A binder to this site on NusB, a transcription antitermination protein from Candidatus Lambdaproteobacteria, must fit a largely helical surface where leucine, methionine and proline lie among charged and polar side chains. The chemical problem is to cover the nonpolar groups while compensating any polar ones that lose contact with water.

Target sequence: MPQLDRRQARTLAFLCQYQRQRLPGIAPAEEMLMSSTRIKPKNLEFAQNLLATVLSRQEEIDRLIQKHSSNWKQSRLLEPLNALLRVSIAELLAVEEVDDKVVFNEAIEICRAYVGEKSIKLLNGILHAVSQEVRSD

The starting design is an 82-residue helical minibinder: EERFREVVKSLYEKYKDDEEKFVEVFHSILLIFAALGGGKKVKKKFKDQEKIKKLLRKAKRKAKDAESFAATFQDILEAVQQ

The predicted pose of the binder on its target:
Amino acid sequence: MPQLDRRQARTLAFLCQYQRQRLPGIAPAEEMLMSSTRIKPKNLEFAQNLLATVLSRQEEIDRLIQKHSSNWKQSRLLEPLNALLRVSIAELLAVEEVDDKVVFNEAIEICRAYVGEKSIKLLNGILHAVSQEVRSD
Amino acid sequence: EERFREVVKSLYEKYKDDEEKFVEVFHSILLIFAALGGGKKVKKKFKDQEKIKKLLRKAKRKAKDAESFAATFQDILEAVQQ
């Protein structure tokens, strides 16, 4: 699979997760997206898998975020930063064949585009700490 | 396309009485569809959020019914994707 196709899928999963957080219990953009013709089925499936993983493992993912953000003197997590962390950690947990460095780099690019430069350090620190916990052997 | 328009009309009816949530719903849809269109336009649209939200408020307030809003929203979506 081309890396560009998966980059779009990760961005899409992030935006859908952000929408879920802003509109709890409602998935109208996800339904419109699923009926849209612009995304190849395999990339849509990848995005759907990330979103399903966030939902099915939400307690574990949120615990990991809280554990590794609470050890750092508090900054309030922006809603889009929280959405990005959730999707990225879901990838770390569920897509073991993807190198965690790829997950970090892709998350940083989404953060730069949608969340803001000021959040990159915090994002990166949390993702590295989570990866060391869930991917260390 | 016809399914897209029906979804827009359904969302209009569901949220027309809560302007803040209405604007957030349709803004989220615009962001997702802008992301499907390519990276540079998405970045600019994210920075112009308040301008886009003002357009959505105006469109909501001018709409007579779900059909008229859906037509206006389609125009906004096309403009965002260009």
């Amino acid at each position: 699979m081309p890396q560009l196709d998966r980059r779009q899928a990760r961005t899409l999963a992030f935006l859908c997760q952000y929408q879920r957080q802003r509109l709890p219990g409602i998935a109208p953009a996800e339904e419109m997206l699923m009926s849209s013709t612009r995304i190849k089925p395999k990339n849509l499936e990848f995005a759907q898998n990330l979103l399903a993983t966030v939902l099915s493992r939400q307690e574990e993912i949120d615990r990991l975020i809280q554990k590794h953000s609470s050890n750092w003197k508090q900054s309030r997590l922006l809603e889009p930063l929280n959405a990005l962390l959730r999707v990225s950690i879901a990838e770390l947990l569920a897509v073991e064949e993807v190198d965690d460095k790829v997950v970090f780099n892709e998350a940083i690019e989404i953060c730069r585009a949608y969340v803001g430069e000021k959040s990159i350090k915090l994002l990166n620190g949390i993702l590295h700490a989570v990866s060391q916990e869930v991917r260390s052997d | 396309e016809e399914r897209f328009r029906e979804v827009v009309k359904s969302l209009y009816e569901k949220y027309k009485d809560d302007e803040e949530k209405f604007v957030e719903v349709f803004h989220s849809i615009l962001l997702i569809f802008a992301a499907l269109g390519g990276g540079k336009k998405v970045k600019k649209k994210f920075k112009d959020q308040e301008k886009i939200k003002k357009l959505l408020r105006k469109a909501k307030r001018k709409a007579k019914d779900a059909e008229s809003f859906a037509a206006t929203f389609q125009d906004i979506l096309e403009a965002v994707q260009q």

Each step makes one or more substitutions in the parent, the best design so far. All structures and outcomes described here are computed predictions, and none has been checked by experiment.

## Step 1: Position 24

E24R lowers predicted affinity. Glu24, in the binder's second helix, forms a salt bridge with target Arg22, whereas the variant cannot be placed reliably on NusB. Reversing the charge probably turns attraction into repulsion.

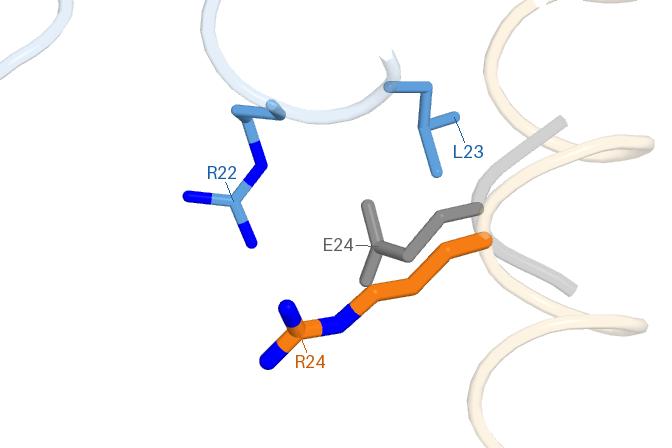
E24R beside target Arg22 and Leu23, with the old side chain gray, the new one orange and target residues blue. The close-ups each come from a single predicted structure, whose polar contacts are dashed; only those that persist from model to model count as bonds in the text.

## Step 2: Positions 29 and 43

I29L/K43Q leaves predicted binding about the same. In the second helix, leucine takes over isoleucine's packing against target Met32, and the loop glutamine meets target Ala113 as lysine does. Added contacts elsewhere bring no evident benefit, and the parent is retained.

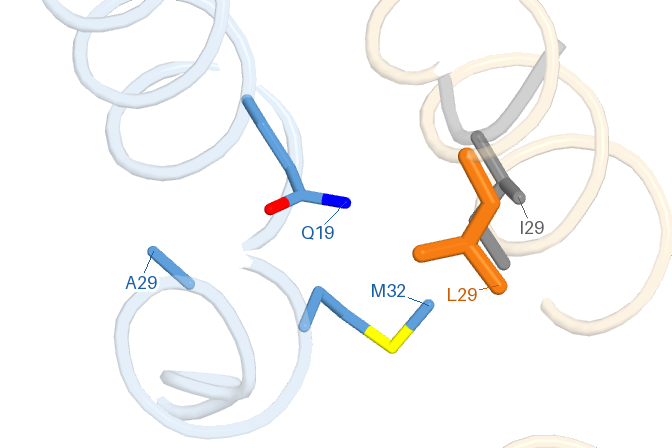
I29L with target Gln19, Ala29 and Met32.

## Step 3: Position 42

With V42I, predicted affinity is essentially unchanged. Either branched side chain at this loop position rests against target Tyr114, while binder Lys43 loses its contact with target Ala113. The substitution is not kept.

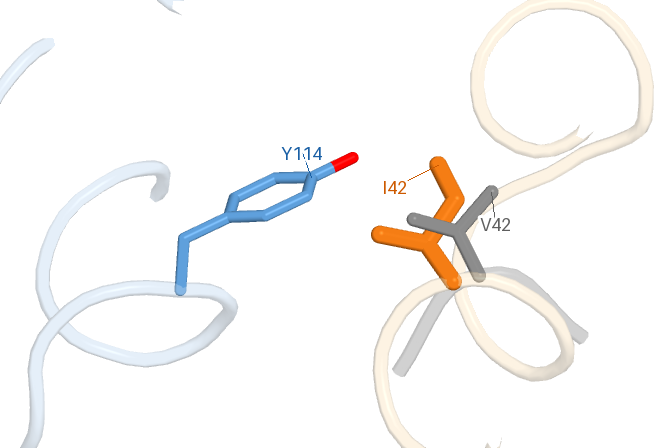
V42I next to target Tyr114.

## Step 4: Position 21

K21L gives a comparable predicted binder. Lys21, in the binder's second helix, has no consistent partner, whereas leucine reaches target Leu23 and Ile26. Extra nonpolar contact thus need not improve a design, and the starting sequence remains the parent.

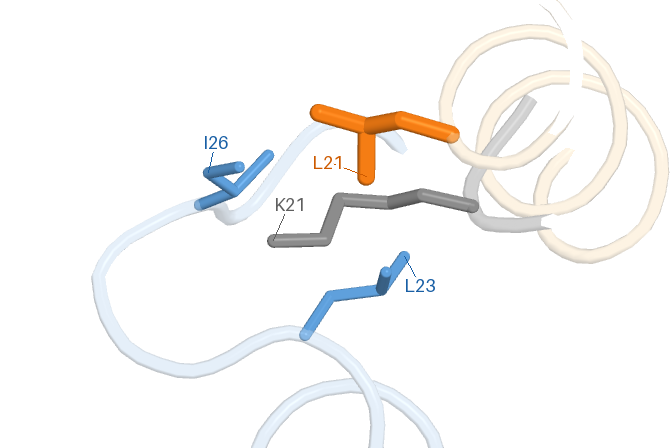
K21L with target Leu23 and Ile26.

## Step 5: Position 11

The L11Y variant is expected to be a stronger binder and becomes the parent. Tyrosine preserves this first-helix position's packing on target Pro28 and adds a hydrogen bond to target Glu31. A ring bearing a hydroxyl plausibly suits this boundary between nonpolar and charged surface, although contacts also shift elsewhere.

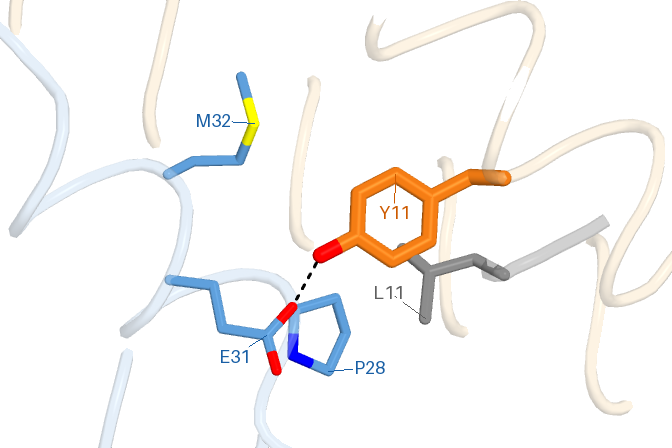
L11Y among target Pro28, Glu31 and Met32.

## Step 6: Positions 28 and 35

S28Q/A35I weakens predicted binding and is discarded. Both positions lie in the second helix. Glutamine keeps serine's contact with target Gln19 and extends to Tyr18. Isoleucine meets target Leu4, Leu12 and Leu15, but the backbone hydrogen bond from binder Ala35 to target Gln8 disappears. That loss may matter, though the two substitutions cannot be judged separately.

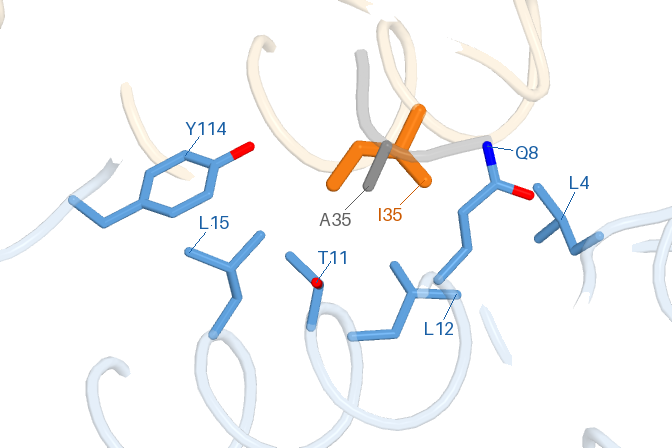
A35I with target Leu4, Gln8, Thr11, Leu12, Leu15 and Tyr114.

## Step 7: Position 35

A35L yields a poorer predicted binder than the parent. Leucine lies against target Thr11 and Leu12, and the backbone bond to target Gln8 is again lost. Together with the preceding step, this suggests that a bulky side chain here prevents the close backbone approach that alanine allows.

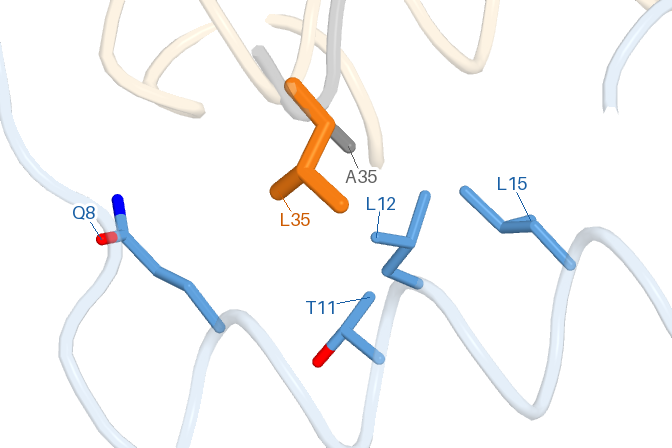
A35L beside target Gln8, Thr11, Leu12 and Leu15.

## Step 8: Positions 24 and 36

Predicted affinity is far lower with E24W/L36Y. In the parent's second helix, Glu24 pairs with target Arg22 and touches target Leu23, while Leu36 contacts target Leu12 and Arg38. The variant has no dependable bound arrangement, so this step cannot show what either aromatic residue does.

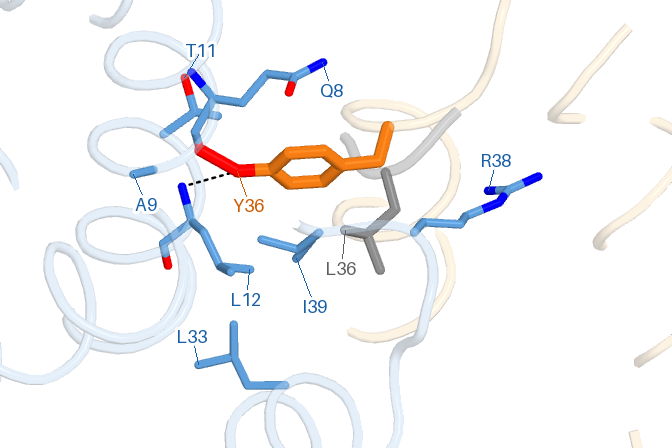
L36Y near target Gln8, Leu12, Leu33, Arg38 and Ile39.

## Step 9: Position 24

E24Y makes predicted binding much weaker. Tyrosine cannot reproduce the salt bridge to target Arg22, and the geometry of the complex becomes uncertain. An aromatic ring with a hydroxyl appears to be no replacement for the carboxylate.

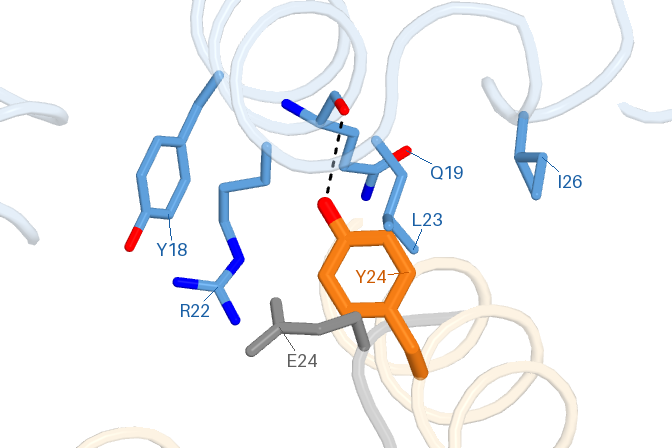
E24Y with target Tyr18, Gln19, Arg22, Leu23 and Ile26.

## Step 10: Position 7

V7A has little effect on predicted affinity and is not adopted. Alanine still touches target Met32 from the first helix, and binder Phe4 and Tyr11 now join it there, perhaps compensating for its smaller size. The bond from binder Ala35 to target Gln8 is lost here too, so its absence does not always carry a net penalty.

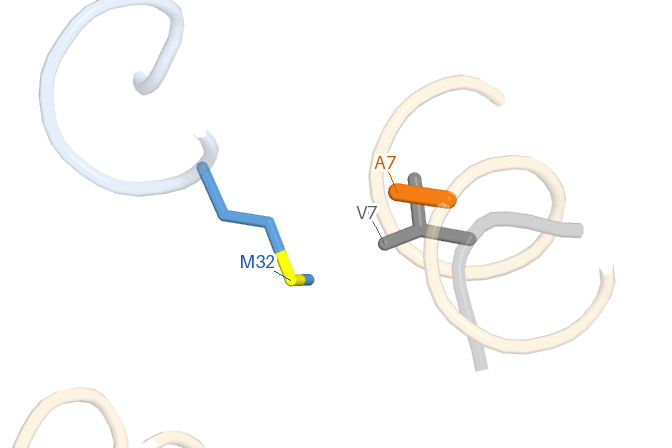
V7A next to target Met32.

## Step 11: Position 24

E24W alone is expected to give a much weaker binder. The pairing with target Arg22 is removed, and no reliable complex emerges. Tryptophan here is therefore sufficient for a large loss like that in step 8, which leaves the effect of L36Y unresolved.

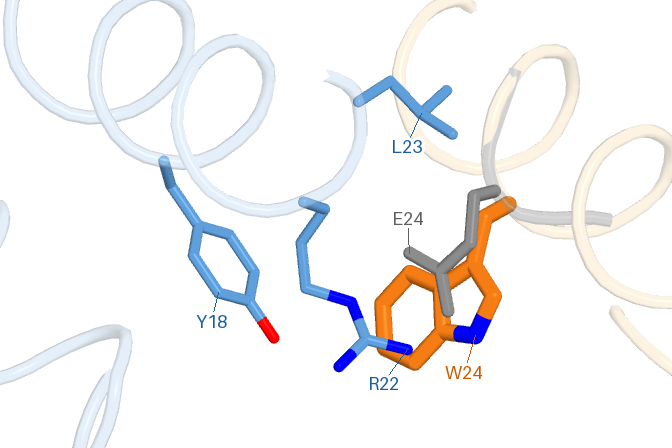
E24W beside target Tyr18, Arg22 and Leu23.

## Step 12: Positions 31 and 53

L31F/K53R is a poorer predicted binder, so the L11Y design remains the parent. Leu31, in the binder's second helix, sits against target Leu15 and Tyr114, which phenylalanine only grazes. In the third helix, arginine keeps lysine's positive charge near target Arg22. Looser packing is a plausible cause, but neither substitution is isolated.

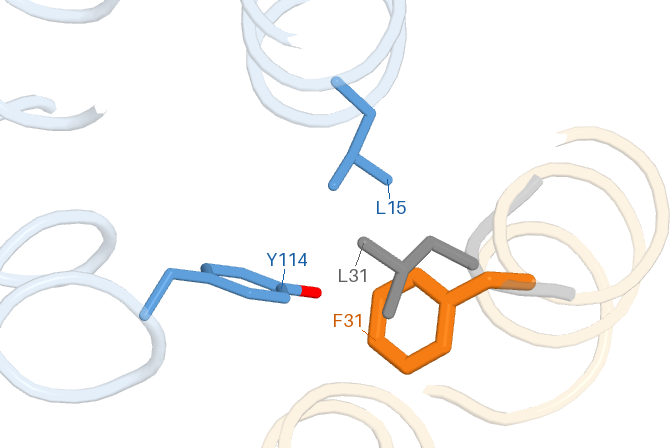
L31F with target Leu15 and Tyr114.

## Step 13: Positions 4 and 74

With F4E/Q74E, predicted affinity is far higher, and both substitutions are carried forward. The parent's Phe4, in the first helix, makes no sustained contact. Glutamate there packs against target Met32 and Ser36, hydrogen bonds to that serine and forms a salt bridge with target Arg38. Position 74, in the fourth helix, has no regular partner before or after. The contacts point to binder Glu4, although a contribution from Glu74 cannot be excluded.

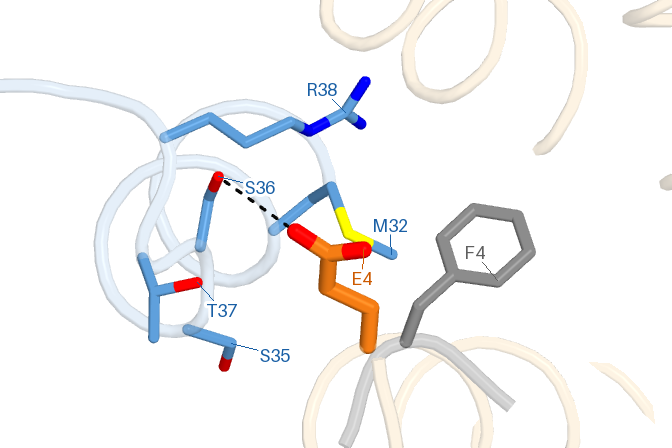
F4E with target Met32, Ser35, Ser36, Thr37 and Arg38, the old binder superimposed on the new pose.

## Step 14: Position 4

E4Q lowers predicted affinity relative to the new parent. Glutamine still meets target Met32, but loses the hydrogen bond to target Ser36 and the salt bridge to Arg38. Because the amide is close to the carboxylate in size, the comparison supports a role for the negative charge. Glutamate stays.

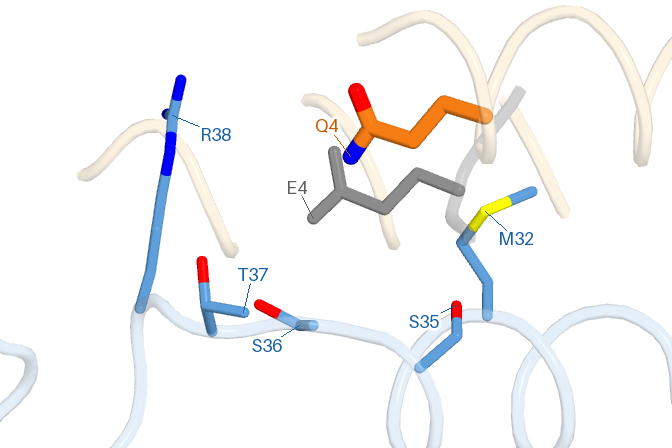
E4Q near target Met32, Ser35, Ser36, Thr37 and Arg38.

## Step 15: Position 32

Predicted binding is far weaker after I32L. From the binder's second helix, Ile32 contacts target Leu12, Leu15, Ala29 and Met32. Leucine exchanges target Leu15 for Leu33, and binder Glu4 loses its packing against target Ser36. Since the two side chains are isomers, this patch probably discriminates by shape, favoring isoleucine's branch near the backbone.

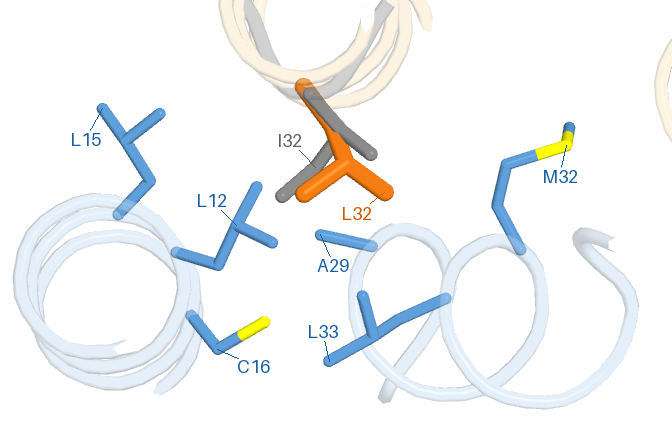
I32L among target Leu12, Leu15, Cys16, Ala29, Met32 and Leu33.

## Step 16: Positions 33 and 46

F33N/F46M produces no appreciable change in predicted binding, and the parent stands. In the binder's second helix, Phe33 lies against target Met32 and Arg38; asparagine keeps the methionine contact and hydrogen bonds to the arginine. In the binder loop, Phe46 has no stable partner, and methionine only brushes target Tyr114 and Val115. The effects could be small or could cancel.

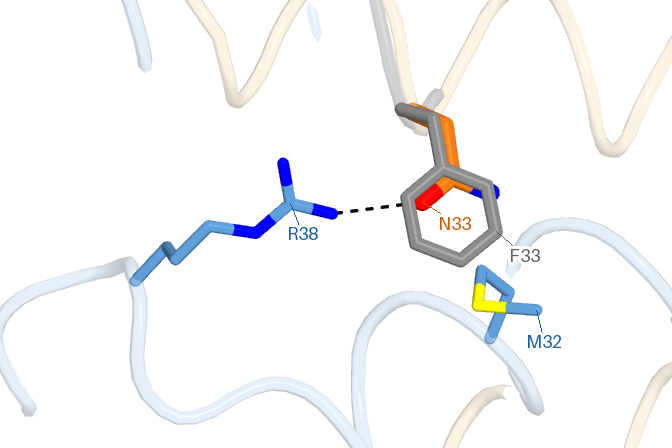
F33N beside target Met32 and Arg38.

## Step 17: Position 33

F33Q gives a better predicted binder and is kept. Glutamine retains the contact with target Met32 but gives up that with Arg38, and binder Val7 no longer touches target Glu31. These contacts do not explain the gain.

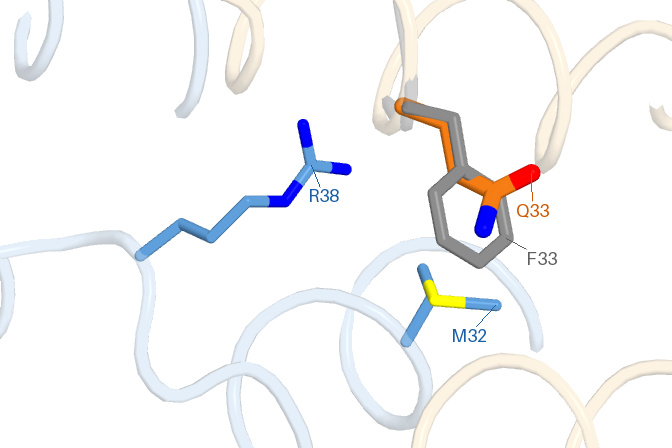
F33Q beside target Met32 and Arg38.

## What the site favors

The best design carries F4E/L11Y/F33Q/Q74E. Its interface is modelled with confidence, and its predicted affinity is far higher than that of the starting design.

Final sequence: EEREREVVKSYYEKYKDDEEKFVEVFHSILLIQAALGGGKKVKKKFKDQEKIKKLLRKAKRKAKDAESFAATFEDILEAVQQ

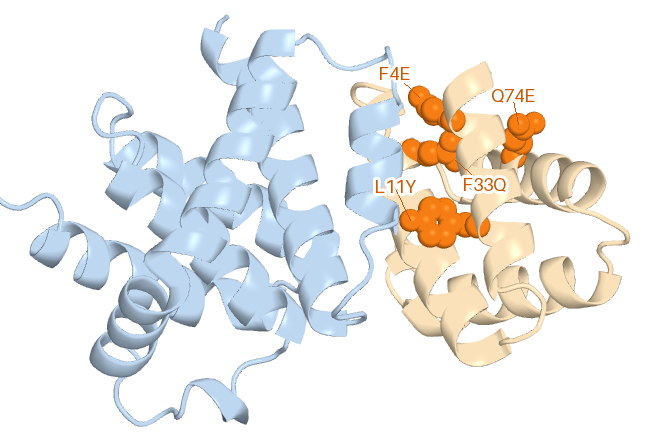
The final complex, with NusB pale blue, the binder pale orange and side chains that differ from the start as orange spheres.

The predictions favor a closely fitted nonpolar center supported by specific polar partners. The binder's second helix supplies that center: Ile32 faces the target patch of Leu12, Leu15, Ala29, Met32 and Leu33, accompanied by binder Ile29, Leu31 and Leu36. A small residue is preferred at binder position 35, where the backbone approaches target Gln8. Glutamates at binder positions 4 and 24 complement target Arg38 and Arg22, respectively, while tyrosine at 11 spans target Pro28 and Glu31. Glutamine is favored over phenylalanine at 33, for reasons that remain unclear.

The predictions disfavor a positive or aromatic residue at binder position 24, neutralizing position 4, enlarging position 35 and even the seemingly conservative exchange of isoleucine for leucine at 32. Added nonpolar contact at 21 or bulk at 42 offers no expected benefit, so matching charge and shape appears to matter more here than simply making the binder more hydrophobic.